User: The target is a GFA family protein from Rhizobiaceae: MKKTYHGSCHCGAIRYECVLDFDEGLRRCNCSFCRRTRMLKTFTKREDFKLLSGGDHLVSYRADTSGWPVGDVDHYFCKRCGIRPFSRGYLKDFMGHFYCINAGTLDDVSEEEFSAAPVIYENGLADDFFNPPPENLRAHL

The starting binder is a nanobody, numbered sequentially along its chain: QVQLQESGGGLVQAGGSLRLSCAASGSIYGLDEITWYRQAPGKQREWVATMYSATNIDYASSVEGRFTLSRDNAKNTVYLQMNSLKPEDTAVYYCNLETVAGEYWGQGTQVTVSS

Predicted structure:
């Protein structure tokens, strides 16, 4: 069920809202970037995301090579607290324009909603976002 | 706050070329979406081209093969190279920047193609 949620970085300087359906699941990936950020990911369309405040605290990062999602993605961090609340990207054959939400930065998701959401594992080390990694490659999910 | 300034417009003979620039003040993030639009007198604004990334660029069919978008990130500037210009390309050309923080427009630059 789609709902509007609100999120923030840890220091509160960056605040956003987005429309998400937690029944679609949360994703964890073992790629180089995701193992370092240790995040649960979910996706929304550009029209379903709004930055509410803190644009002056945003610092962006794009890896020289990106295996996730296929195509270009910019990752946004708070310059004060370092938390990555979201990323944005464009993939024609996925959602077109999308935001990738760090679900851990959502402020008004209940523990019941988190616990009920399916968790989907991605093998980003192999550029395979549709199949879970083999058991010996799951340490960094 | 981002401000955009277009330049490079002018009068050119049919078949000629122009290079438009869109220079941004302030921060441009790597996936900030850059779009050129054009508007001829008495007509609705027309989409020309969008750069989603350095390698992911779409063009309107009316300009494909003749117009080329490029970006110089060190200068915070996007270029629209316009070749084989036709009188139908006469318009005010606008640069649009869509960012996580909002949407910004330049004031436009006039391109006039004489027959």

Where do they meet?

Model: Mostly on the target's strands and loops. The binder's CDR1 rests L31 against target R62, D72, V73 and D74, while its E33 pairs with target R46. CDR2 covers target Y90 and H97, and V100 in CDR3 sits among target F49, Y76, F86 and Y99. All structures and binding outcomes here are predictions, with no measurements behind them.

User: What does the trial of L31I/D32T/Y52L show?

Model: It is predicted to diminish binding. No reliable pose emerges, so the new contacts are unknown. Reshaping L31 in CDR1 or removing the Y52 ring from target Y90 and H97 could be responsible. The starting design remains the current lead.

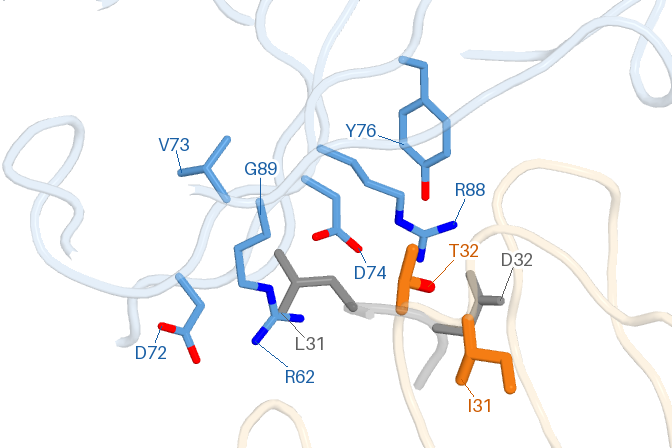
L31I/D32T overlaid on the earlier pose near target D74 and R88, with old side chains gray, new ones orange and target residues blue. Each close-up shows one of several predicted models, with close polar atoms joined by dashes; the description keeps to bonds found in a majority of the models.

User: And Y29S/G30R, both in CDR1?

Model: Predicted affinity is about the same, so neither is kept. Serine trades the tyrosine's packing on target S60 for a hydrogen bond to target D74. The new arginine lies against target R62, where charge repulsion may offset that bond.

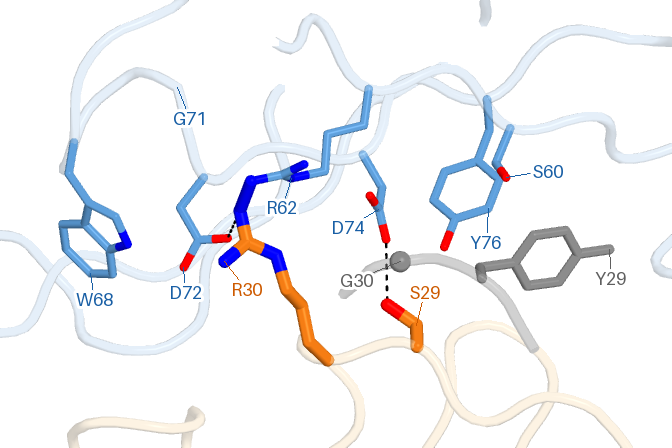
Y29S/G30R with target S60, R62 and D74.

User: How does G30V/T99I fare?

Model: The pair is expected to hurt and is dropped. The original residues only graze the target, G30 at R62 and D74, and T99 at R88. Greasy side chains may suit those charged neighbors poorly, but the pose is too uncertain to tell.

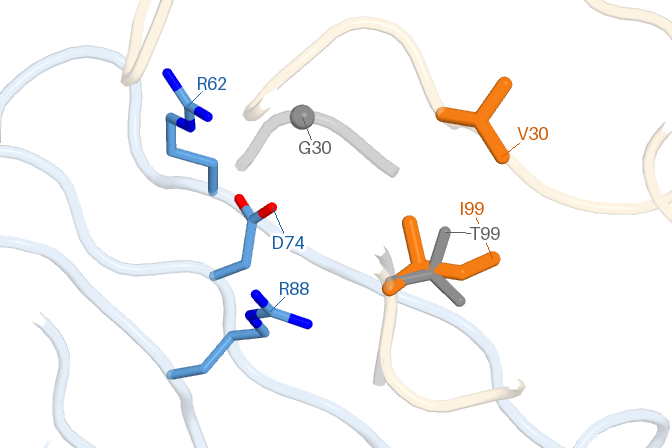
G30V/T99I overlaid on the earlier pose, with target R62, D74 and R88.

User: What about L31R/S53R/D58N?

Model: This is a predicted loss, without a dependable pose, and is set aside. It removes the packing leucine and the CDR2 serine that hydrogen-bonds to target D72. All three edits also add net positive charge, perhaps unwelcome at an arginine-rich site.

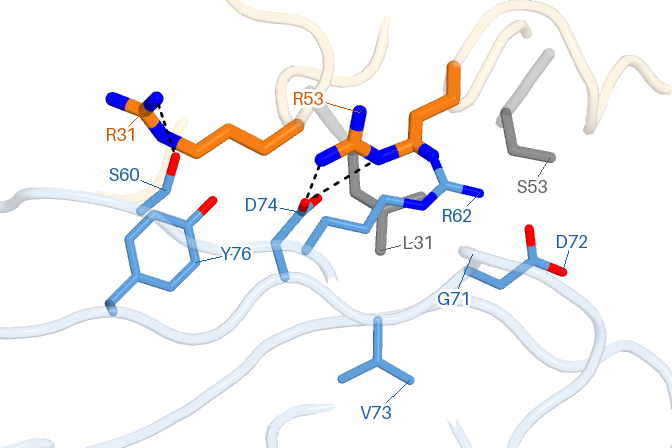
L31R/S53R with target R62, D72, V73 and D74.

User: What happens with Y52F/T55A in CDR2?

Model: Binding is predicted to stay roughly level, and the current lead stands. Phenylalanine still covers target Y90 but leaves H97, and alanine gives up a faint touch on target D72. The tyrosine hydroxyl appears dispensable.

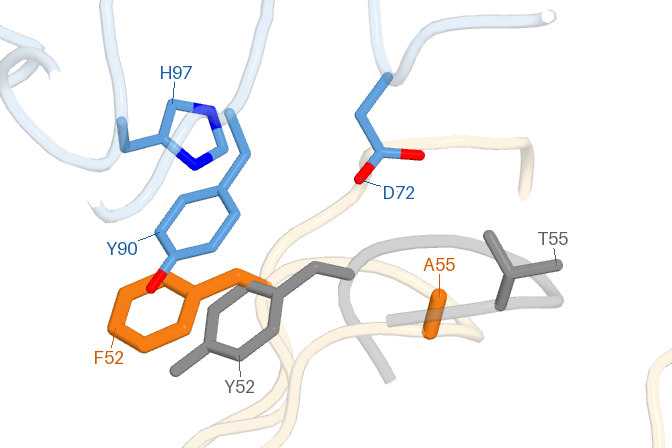
Y52F/T55A with target D72, Y90 and H97.

User: And Y29H/G30T/S53R?

Model: Predicted affinity decreases, so these are discarded. The binder gives up Y29, which lay on target S60, and S53, which bonded to target D72. With no trustworthy pose, the cause stays open.

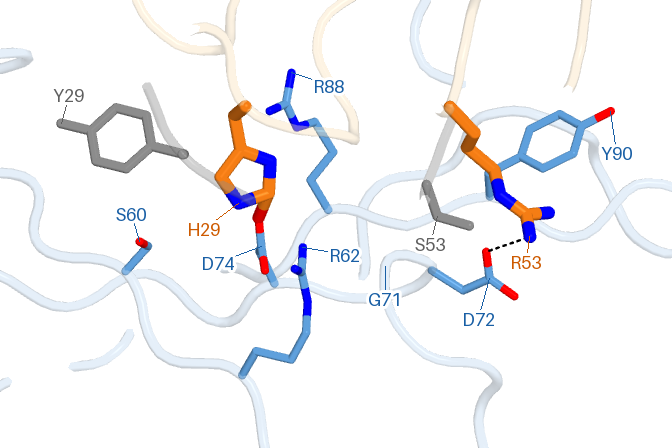
S53R/Y29H with target S60, R62 and D72.

User: What comes of G30S/Y52I?

Model: It is predicted to boost binding and becomes the current lead. Where glycine only brushed target D74, serine hydrogen-bonds to it through both backbone and side chain. Isoleucine keeps the packing on target Y90 and H97, so position 52 needs no ring. The new bonds plausibly contribute, though neither edit is tested alone.

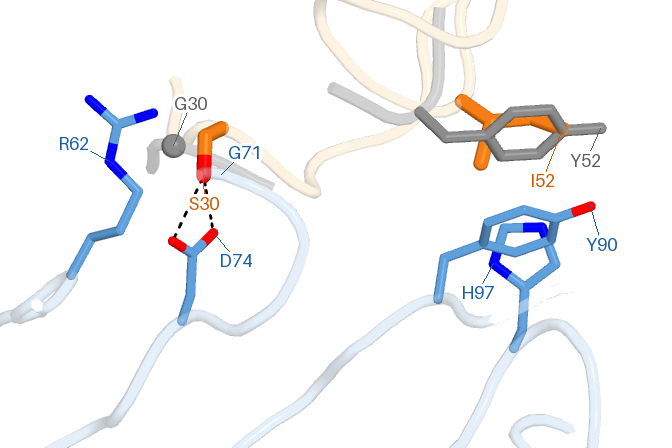
G30S/Y52I with target D74, Y90 and H97.

User: How about Y29S/S53V/E98Q?

Model: These are computed to be favorable, and all carry forward. S29 leaves the tyrosine's contacts with target L58, S60 and Y76 to hydrogen-bond with R62 and D74. V53 exchanges a bond to target D72 for packing on Y90. Q98 surrenders salt bridges to target R46 and R88, but binder D32 now pairs with R88. Binder S30 and L31 lose their bonds to D74, while I52 and N56 gain bonds to target H97 and Y90. In such a broad rearrangement, no single edit can take the credit.

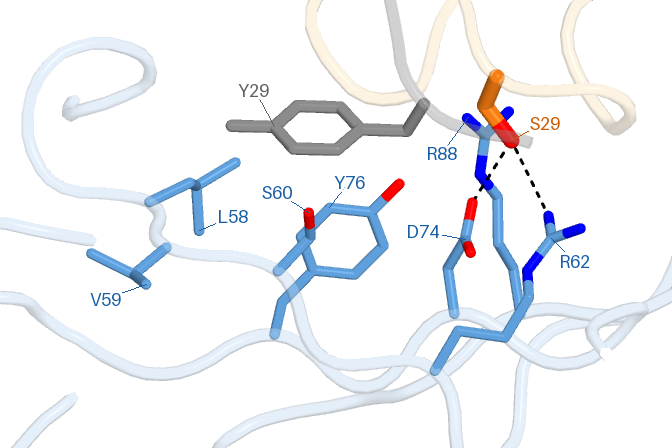
Y29S with target L58, S60, R62, D74 and Y76.

User: What does S30R/I52P/T99D do?

Model: Predicted affinity decreases sharply, no convincing pose remains, and the edits are rejected. S30 had bonded to target R62, which an arginine could repel. Binder I52 had a backbone hydrogen bond to target H97, and proline, lacking an amide hydrogen, may disrupt it.

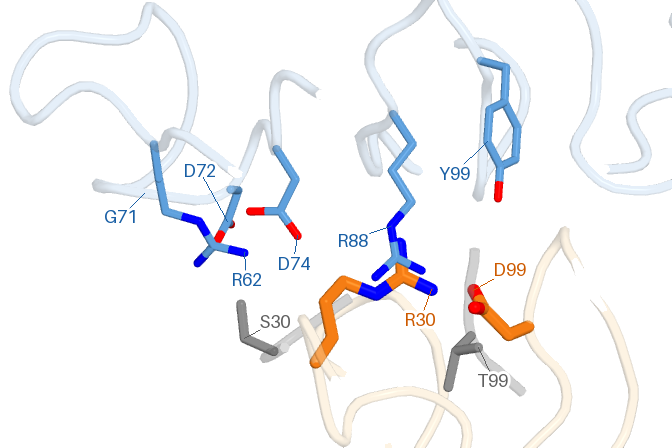
S30R/T99D overlaid on the earlier pose, with target R62, R88 and Y99.

User: And S30G/L31Y/E33G?

Model: A large predicted loss leaves the current lead in place. The glycines remove a hydrogen bond to target R62 and the salt bridge to target R46. Tyrosine may also be too bulky for the leucine's seat along target D72 to D74 and R88 to Y90, though the pose is unresolved.

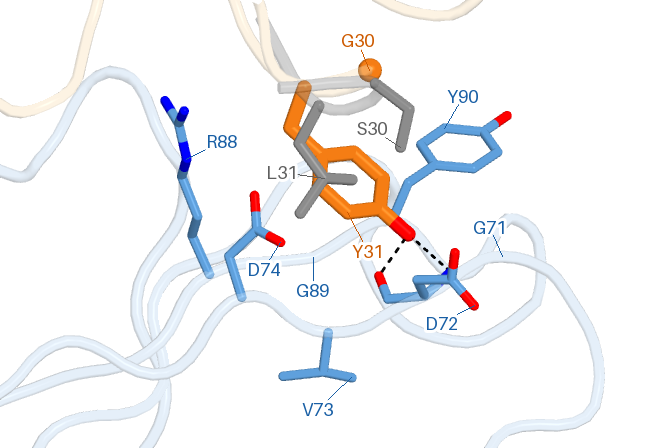
L31Y/S30G with target V73, D74, R88 and Y90.

User: What is the outcome of N56K/A101Y?

Model: The pair is expected to help and joins the current lead. In CDR3, alanine scarcely reached target L51, whereas tyrosine lies against target G55 and L58, probably burying more surface. In CDR2, lysine replaces a hydrogen bond to target Y90 with packing, but approaches the like-charged target K92, so its own value is unclear.

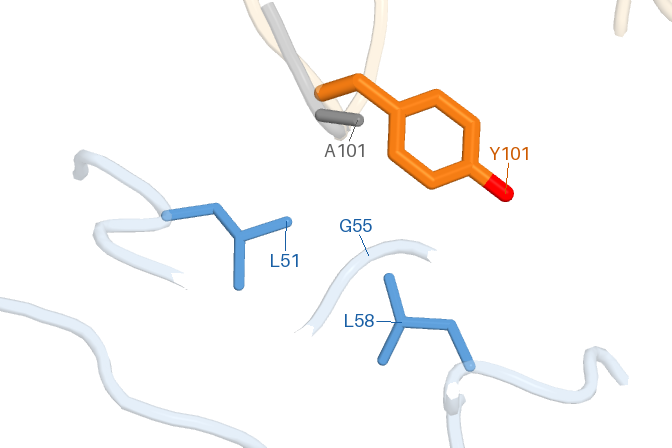
A101Y with target L51, G55 and L58.

User: How does E33L/T99M compare?

Model: It is computed to be unfavorable and is not kept. Leucine still touches target R46 but cannot form the glutamate's salt bridge, while methionine only skims target R88. The missing charge pair is a likely cause, although binder K56 and V100 also lose some packing.

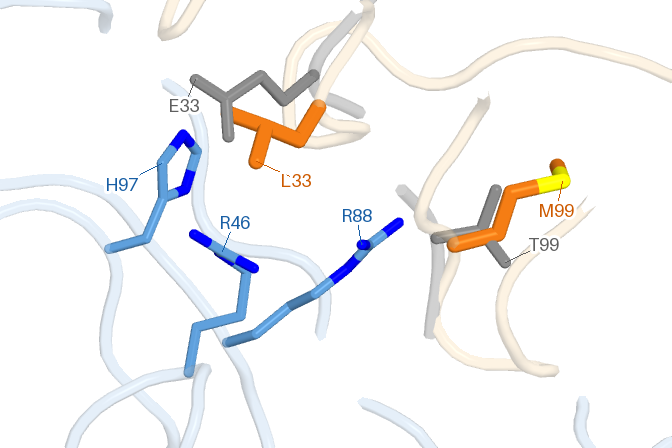
E33L/T99M with target R46, R88 and H97.

User: What about L31Q/D32S?

Model: This is predicted to diminish binding greatly and is dropped. No credible pose is found. Glutamine puts a polar group where leucine nestled against target V73, D74, R88 and G89, and serine cannot keep the salt bridge to R88. Either could matter.

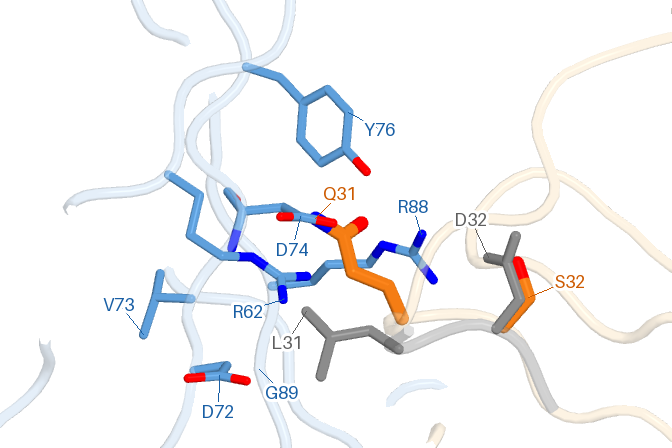
L31Q/D32S overlaid on the earlier pose, with target V73, D74, R88 and G89.

User: And I28L/A54E/I57M?

Model: Predicted affinity increases, making this the current lead. None of these CDR1 and CDR2 positions holds a lasting target contact before or after, so contacts do not explain the result.

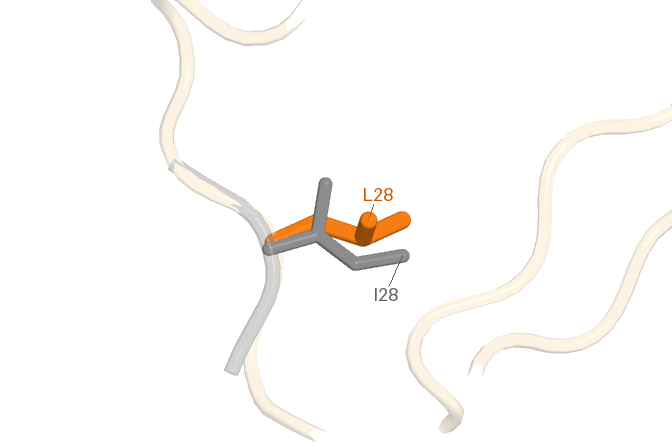
I28L, with no target residue close enough to be drawn.

User: What does E33Q/Q98Y/V100W give?

Model: It is expected to hurt badly and is rejected. Y98 packs on target R46 as glutamine did. W100 keeps the valine's contacts and adds target L51 and Y99, but binder S29 loses its bond to target D74 and L31 leaves target V73. Q33 hydrogen-bonds to R46 without the salt bridge. The lost charge or a displaced CDR1 may outweigh the extra packing.

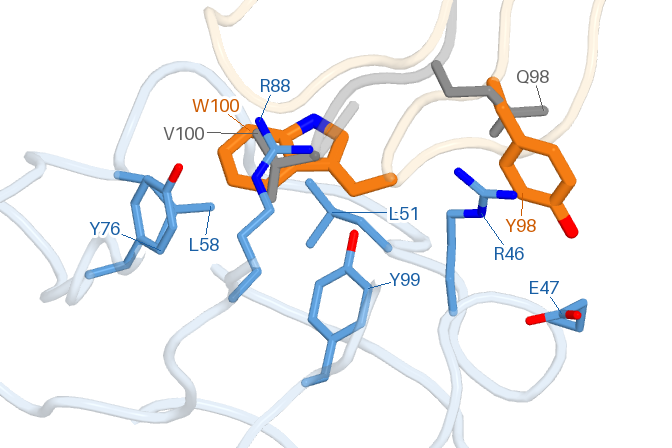
V100W/Q98Y with target R46, L51, L58, Y76 and Y99.

User: Which design is best overall?

Model: The one carrying I28L/Y29S/G30S/Y52I/S53V/A54E/N56K/I57M/E98Q/A101Y, a large predicted gain over the start, with a confidently modelled interface: QVQLQESGGGLVQAGGSLRLSCAASGSLSSLDEITWYRQAPGKQREWVATMIVETKMDYASSVEGRFTLSRDNAKNTVYLQMNSLKPEDTAVYYCNLQTVYGEYWGQGTQVTVSS

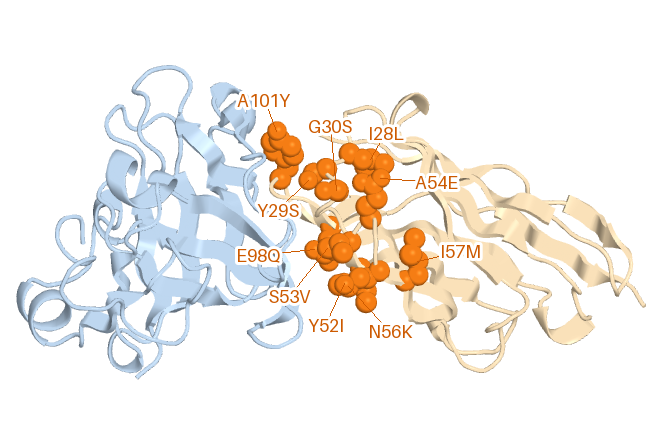
The final complex, with the target pale blue, the binder pale orange and side chains that differ from the start as orange spheres.

User: What does this target want from a binder?

Model: The predictions favor a CDR1 with small hydrogen-bonding residues at 29 and 30, facing target R62, D72 and D74. They favor leucine at 31 against target V73 and G89, followed by acidic residues at 32 and 33 to pair with target R88 and R46. In CDR2, they favor aliphatic side chains at 52 and 53 on target Y90, with the backbone of 52 free to bond to target H97. In CDR3, they favor valine at 100 among target L58, Y76 and F86, and tyrosine at 101 by target G55.

Avoid replacing binder L31, neutralizing D32 or E33, or introducing arginine at 53, proline at 52 or tryptophan at 100. Each appears only in designs with weaker predicted binding, though always alongside other edits, so individual blame remains an inference.